# Edits to an antibody Fv against an Exiguobacterium HEAT repeat

Target, a HEAT repeat from Exiguobacterium (residues unprefixed): MDNSKDLIELVLDVTASDAERDDAAIDLGFVSNDPSIQTALLTIANDKHTDEMIRASCGESLAQIWMKNNEFDLNNLSRLRGIAHVEALECFERENSDE

Starting Fv (heavy chain H:, light chain L:, each numbered sequentially): VH: QVQLVQSGAEVKKPGSSVKVSCKASGGSFSRIIISWVRQAPGQGLEYLGWILINNGSTKYNEKFKGRVTITADKSTSTAYMELSSLRSEDTAVYYCARDINRSRGEGVMLYWGQGTMVTVSS VL: DVVMTQSPLSLPVTLGQPASISCRSSQSLLGLLGNNYLYWFQQRPGQSPRRLIYKASNRDSGVPDRFSGSGSGTDFTLKISRVEAEDVGVYYCMQSLSSPYTFGQGTKLEIK

In silico complex, binder last:
Amino acid sequence: MDNSKDLIELVLDVTASDAERDDAAIDLGFVSNDPSIQTALLTIANDKHTDEMIRASCGESLAQIWMKNNEFDLNNLSRLRGIAHVEALECFERENSDE
Amino acid sequence: QVQLVQSGAEVKKPGSSVKVSCKASGGSFSRIIISWVRQAPGQGLEYLGWILINNGSTKYNEKFKGRVTITADKSTSTAYMELSSLRSEDTAVYYCARDINRSRGEGVMLYWGQGTMVTVSS
Amino acid sequence: DVVMTQSPLSLPVTLGQPASISCRSSQSLLGLLGNNYLYWFQQRPGQSPRRLIYKASNRDSGVPDRFSGSGSGTDFTLKISRVEAEDVGVYYCMQSLSSPYTFGQGTKLEIK
């Protein structure tokens, strides 16, 4: 398993391909217990110069992390803008409608 | 079960436009990403672009920029591809294909529509 | 654009025999963390394409294990260990590392 450090570096690397950065953003949502993951995802989720598909993946991964940690709340959600905010909320609604 | 259903075949004159629809249904996916691909008779596959239905974000193959427009209706989970200034060379089957985005990058063009034949003739 | 070149373009095979299709890209498809952004599709006569292999070597669910993908960087191979009648069709490689996505020309597999 590649460690979260490599995935964090990749998602933050604006010179890497969009395909690689999007994969890293998705994969980070499956890694647990590292606060630096949330910082990296938040940075990219709110970066208006980053491809919107990558920003959407960051928002979704943050929602997954917050739900897993019982941290999905209005304070955390309010830290997201644009497509990342929409995707995080939709992820939460989808996961909780199956209940 | 994920399904993509496309609109029916079209016959068009050169210089006109065509708009093909692709309705997505089924599955429990967080996003609906629709890619458009065409195939001229007896030829290979050619990528046109994609749309994220959820918010209308698009990315185009620059070869078709200015002639292709991809749009969506989120309420019906339907994507549309419109090609303008049609030429005989645009005669092709037009496919939509759906990504899934909750699998570690494995979702690219996993589900395909049935194809829509567009014939451009005078 | 990344150019994807397949060989052979026509592949007649005897039933039960192996088949091998080559795909070469004009740029490396190997990502910084070791993923190869290369996909294989099968299109049977009269049908839409069907994905067989993702990220060079991963077989999709429901794809028979006689299909396998290998390779890295610029050279990739799709192999069928024992060709069956249902395998007739055209096979395409595609890269997704660089926009726009691009396909190879296709390899038509036929039973001789």

All structures are modeled, and every effect on binding is a prediction rather than a measurement.

## Trial 1. H:asparagine 101 to glutamine

Introducing H:Gln101 is predicted to leave binding intact. In CDR-H3, asparagine grazes Glu60, whereas the longer glutamine rests against Ile26 without evident benefit. The starting design remains the template, the best design so far.

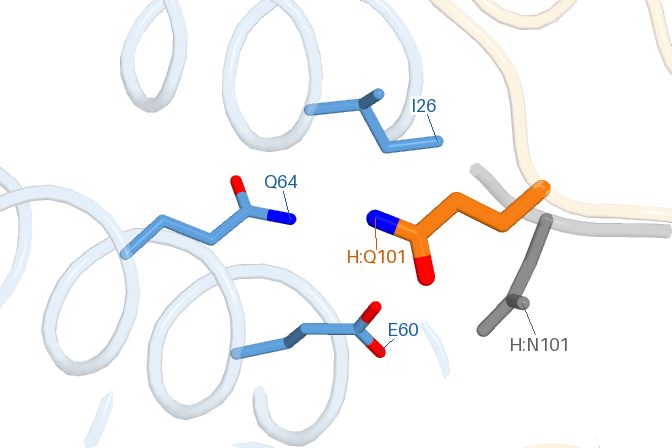
H:asparagine 101 (gray) to glutamine (orange), with target Ile26, Glu60 and Gln64 (blue). In every panel, a dashed line is a polar contact in that particular model; only those that persist from model to model count as bonds in the text.

## Trial 2. H:arginine 102 to glutamine

If H:Arg102 becomes glutamine, binding is likely to be comparable. A marginal contact with Glu60 gives way to an equally faint one with Ile26. The template stands.

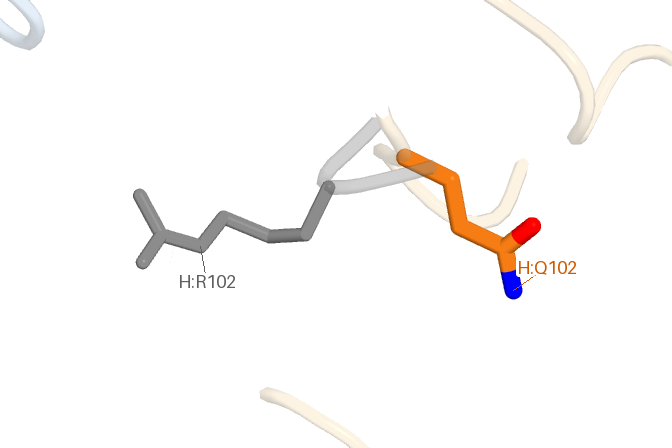
H:arginine 102 to glutamine, with the old binder overlaid on the new pose.

## Trial 3. L:serine 96 to glycine

With glycine replacing L:Ser96, predicted affinity holds steady. Either CDR-L3 residue only brushes Ala19, while elsewhere H:Arg104 gains contact with Ile26. Serine stays.

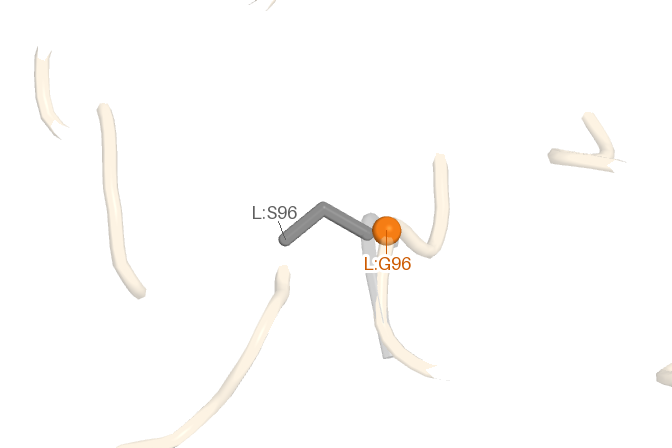
Close-up of L:serine 96 to glycine.

## Trial 4. L:leucine 32 to arginine

Introducing L:Arg32 is predicted to raise binding greatly. The CDR-L1 leucine offers only a backbone hydrogen bond to Glu20. Arginine keeps it and lies against Asp13, forming a salt bridge that probably explains the gain, even though H:Arg31 loses its hydrogen bond to the Met53 backbone. This variant becomes the template.

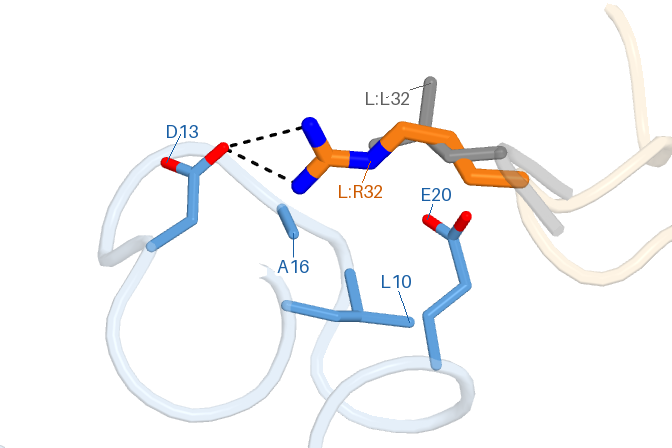
L:leucine 32 to arginine, with Leu10, Asp13, Ala16 and Glu20.

## Trial 5. L:arginine 32 to tyrosine

If L:Arg32 becomes tyrosine, binding is likely to be poorer. Tyrosine retains the backbone bond to Glu20 and meets Leu10, but forfeits the Asp13 salt bridge. Like leucine it is bulky and neutral, suggesting that charge is what counts here. Arginine stays.

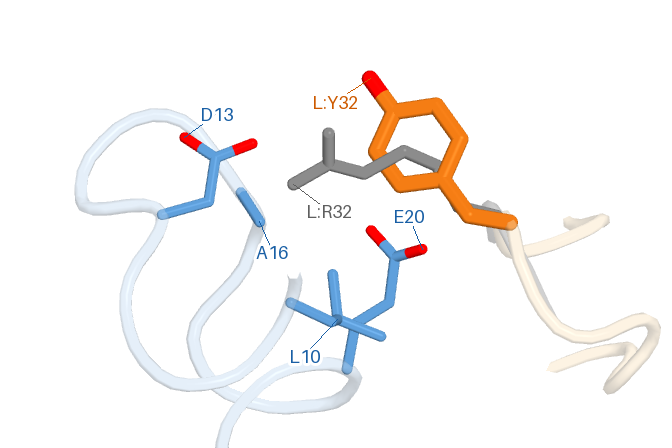
L:arginine 32 to tyrosine, with Leu10, Asp13, Ala16 and Glu20.

## Trial 6. H:asparagine 55 to tyrosine

With tyrosine replacing H:Asn55, predicted affinity goes up. The CDR-H2 asparagine contacts just Ile83, while the ring spreads over Glu52, Gly82, Ile83 and Val86. This largely nonpolar patch plausibly prefers a hydrophobic partner to a small amide. The edit joins the template.

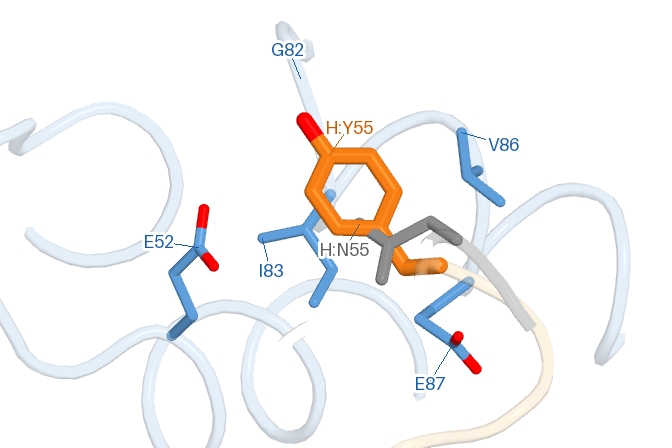
H:asparagine 55 to tyrosine, with Glu52, Gly82, Ile83 and Val86.

## Trial 7. H:asparagine 101 to arginine

Introducing H:Arg101 is expected to raise binding. Where asparagine only skims the target, arginine lies against Met53, Ala56 and Glu87, hydrogen-bonds to Ser57 and forms salt bridges with Glu60 and Glu87. Elsewhere, H:Arg102 gains a hydrogen bond to the Ser57 backbone and L:Lys55 loses its Asp23 salt bridge. Positive charge complements this acidic surface, but the gain may also reflect the wider rearrangement. The edit is carried forward.

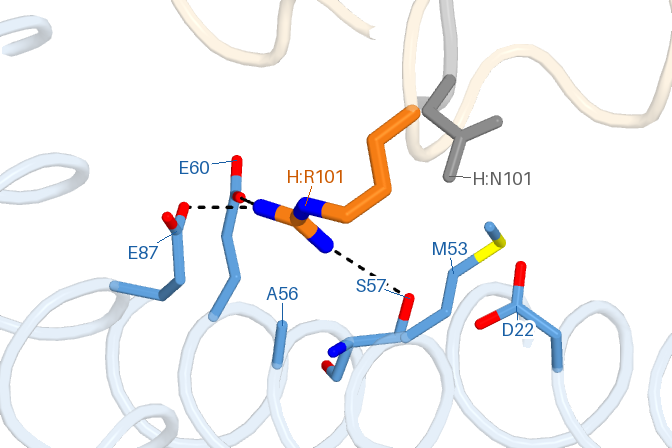
H:asparagine 101 to arginine, with Met53, Ala56, Ser57, Glu60 and Glu87.

## Trial 8. L:leucine 97 to histidine

If L:Leu97 becomes histidine, binding is likely to be comparable. Leucine sits against Ser17 and Glu20, and histidine against Ser17 alone, so its Glu20 contact appears dispensable. The template keeps leucine.

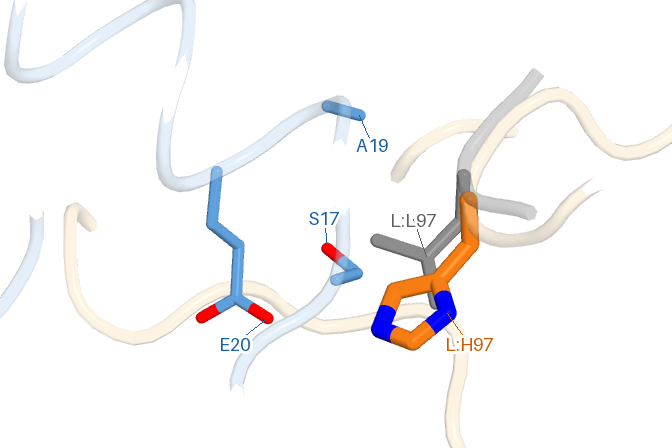
L:leucine 97 to histidine, with Ser17, Ala19 and Glu20.

## Trial 9. H:arginine 104 to asparagine

With asparagine replacing H:Arg104, modeled affinity holds steady. Salt bridges to Asp23 and Asp27 and contact with Ile26 give way to a hydrogen bond from the binder's backbone to Asp27. New H:Arg31 contacts with Ser57 and Glu60 may compensate. Arginine stays.

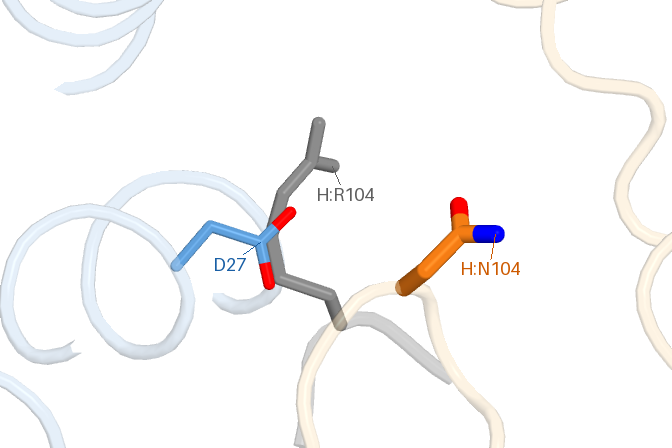
H:arginine 104 to asparagine, with Asp27 and the old binder overlaid on the new pose.

## Trial 10. H:arginine 31 to lysine

Introducing H:Lys31 is predicted to leave binding intact. Both cations at this CDR-H1 position pair with Glu60 and sit near the like-charged Arg94, so attraction and repulsion probably change little. The template stands.

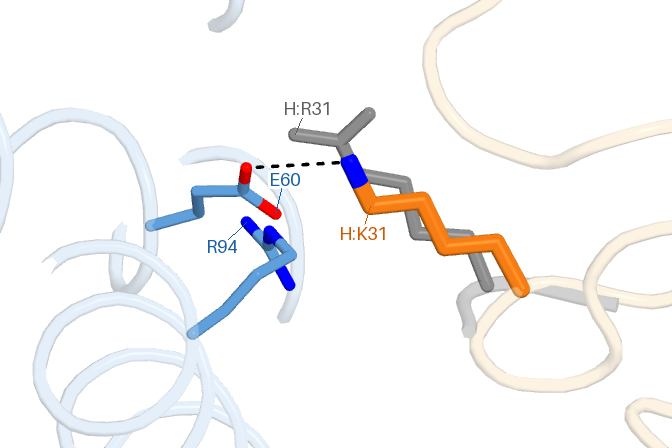
H:arginine 31 to lysine, with Glu60 and Arg94.

## Trial 11. H:leucine 52 to glutamine

If H:Leu52 becomes glutamine, binding is likely to be similar. A glancing contact with Ile83 is exchanged for a hydrogen bond to Glu87, which may only repay the cost of stripping water from the amide. Leucine stays.

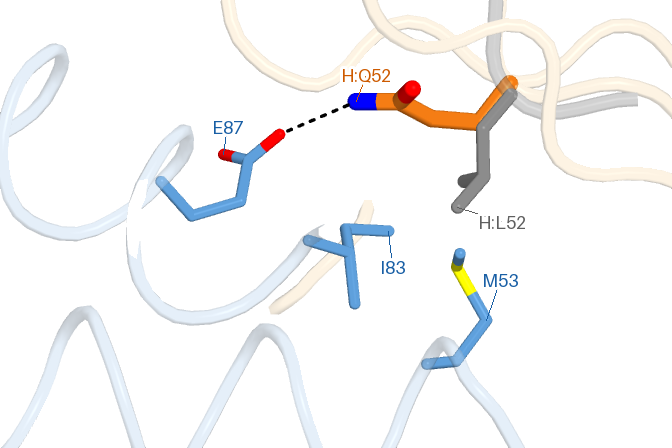
H:leucine 52 to glutamine, with Met53, Ile83 and Glu87.

## Trial 12. L:tyrosine 37 to lysine

With lysine replacing L:Tyr37, predicted affinity goes down sharply. Tyrosine covers Ala19 and Glu20 and hydrogen-bonds to Asp23. Lysine still touches Glu20 and forms a salt bridge with Asp23, but loses Ala19, and the pose shifts. Charge apparently cannot replace the ring's fit. The template keeps tyrosine.

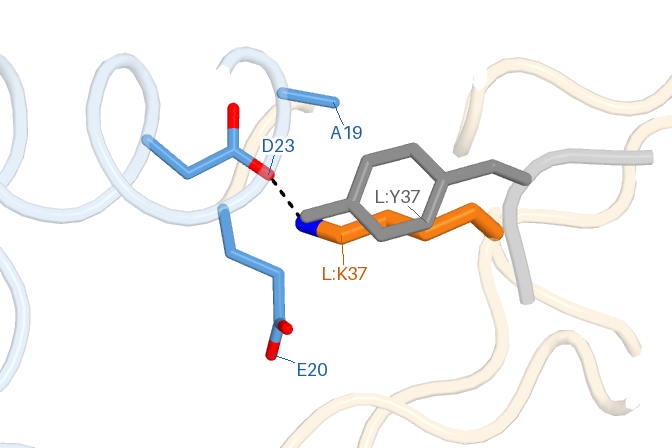
L:tyrosine 37 to lysine, with Ala19, Glu20 and Asp23.

## Trial 13. H:arginine 101 to glycine

Introducing H:Gly101 is predicted to leave binding intact. Glycine gives up all of arginine's contacts, including the Glu60 and Glu87 salt bridges, which therefore seem inessential. H:Arg31 and H:Leu52 engage the target further, but the contacts do not clearly explain why glycine matches arginine when asparagine does not. Arginine stays.

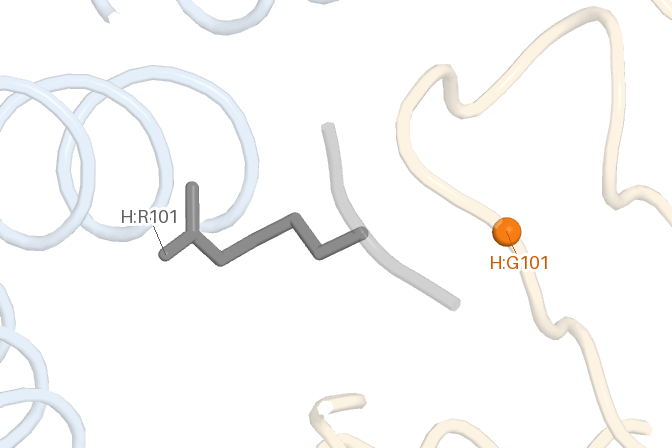
H:arginine 101 to glycine, with the old binder overlaid on the new pose.

## Trial 14. H:isoleucine 33 to threonine

If H:Ile33 becomes threonine, binding is likely to be comparable. Isoleucine leans on Met53, which the smaller threonine hardly reaches, and H:Arg101 loses its Glu60 salt bridge. Neither interaction seems critical. The template stands.

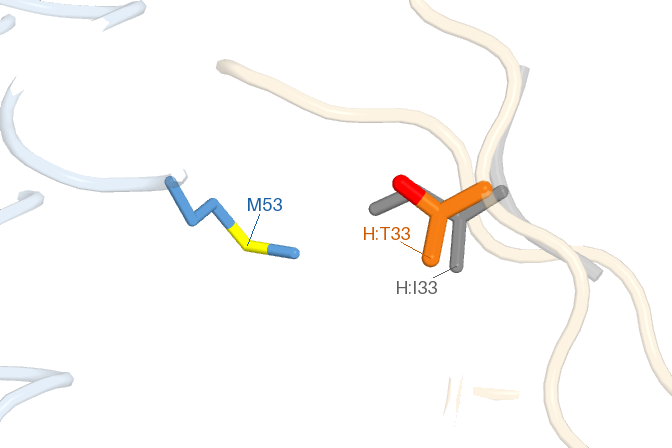
H:isoleucine 33 to threonine, with Met53.

## Trial 15. H:serine 57 to arginine

With arginine replacing H:Ser57, computed affinity goes down. Serine's hydrogen bond to Glu52 becomes a salt bridge, while H:Arg101 no longer lies against Glu87. The long side chain may fit poorly where a short one already reaches. Serine stays.

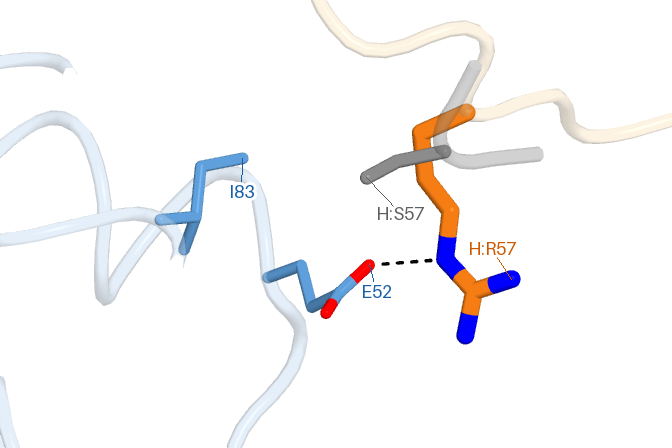
H:serine 57 to arginine, with Glu52 and Ile83.

## Trial 16. H:tyrosine 55 to leucine

Introducing H:Leu55 is expected to leave binding intact. Leucine loses tyrosine's contact with Val86 but still covers Ile83, suggesting that an aliphatic hydrophobe suffices. The template keeps tyrosine.

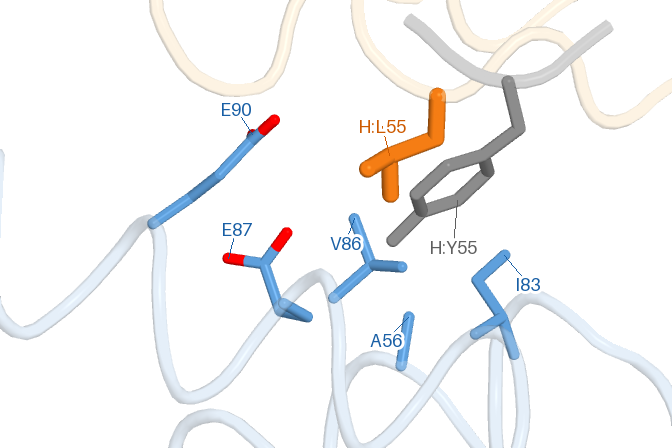
H:tyrosine 55 to leucine, with Ala56, Ile83, Val86, Glu87 and Glu90.

## Trial 17. H:arginine 102 to threonine

If H:Arg102 becomes threonine, binding is likely to be comparable. In this template, arginine contacts Ile26, pairs with Glu60 and hydrogen-bonds to Ser61, Gln64 and the Ser57 backbone. Threonine merely grazes Ile26, but new H:Arg31 contacts with Ser57, Glu60 and Glu87 may offset the loss. Arginine stays.

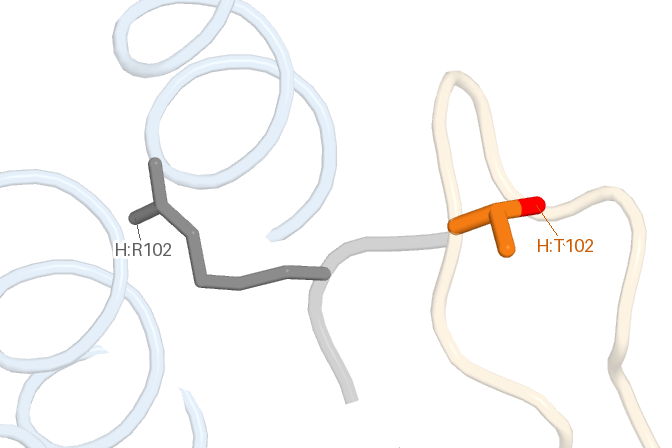
H:arginine 102 to threonine, with the old binder overlaid on the new pose.

## Trial 18. H:tyrosine 55 to phenylalanine

With phenylalanine replacing H:Tyr55, predicted affinity holds steady. The ring remains on Ile83 and Val86 and also meets Gly82, so the hydroxyl appears unnecessary. The template stands.

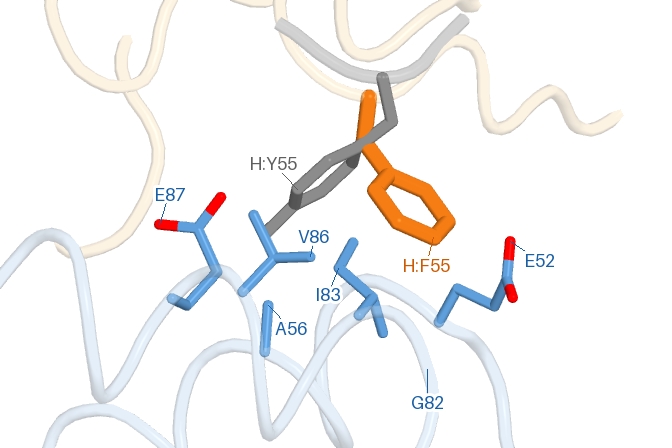
H:tyrosine 55 to phenylalanine, with Glu52, Gly82, Ile83 and Val86.

## The combined edits

The best design combines L:leucine 32 to arginine, H:asparagine 55 to tyrosine and H:asparagine 101 to arginine. Its interface is modeled with confidence, and its predicted binding is far better than the starting design's.

Final Fv: VH: QVQLVQSGAEVKKPGSSVKVSCKASGGSFSRIIISWVRQAPGQGLEYLGWILINYGSTKYNEKFKGRVTITADKSTSTAYMELSSLRSEDTAVYYCARDIRRSRGEGVMLYWGQGTMVTVSS VL: DVVMTQSPLSLPVTLGQPASISCRSSQSLLGRLGNNYLYWFQQRPGQSPRRLIYKASNRDSGVPDRFSGSGSGTDFTLKISRVEAEDVGVYYCMQSLSSPYTFGQGTKLEIK

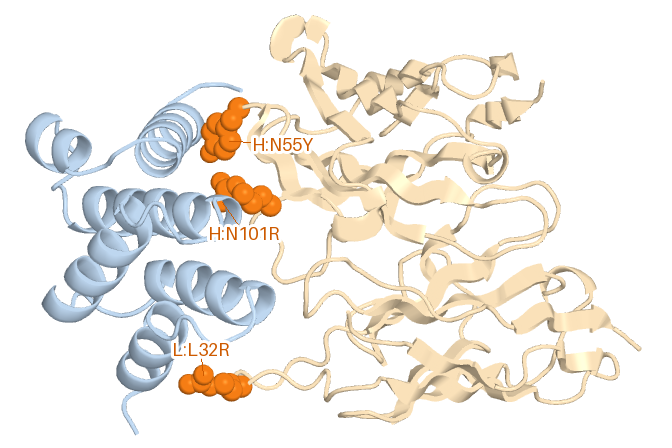
The final complex, with the target pale blue, the binder pale orange and side chains differing from the start as orange spheres.

Against this acidic surface, the predictions favor arginine at L:32 to pair with Asp13, tyrosine at L:37 over Ala19, Glu20 and Asp23, a hydrophobic side chain at H:55 against Ile83, and a small polar serine at H:57 beside Glu52. Arginine is preferred to asparagine at H:101, although glycine does about as well. The arginines at H:101, H:102 and H:104 contact the target extensively, yet each is individually replaceable; removing them together is untested.

The predictions argue against neutral bulk at L:32 and against adding positive charge simply because a carboxylate is near. Lysine at L:37 and arginine at H:57 both form salt bridges, and both lower predicted binding.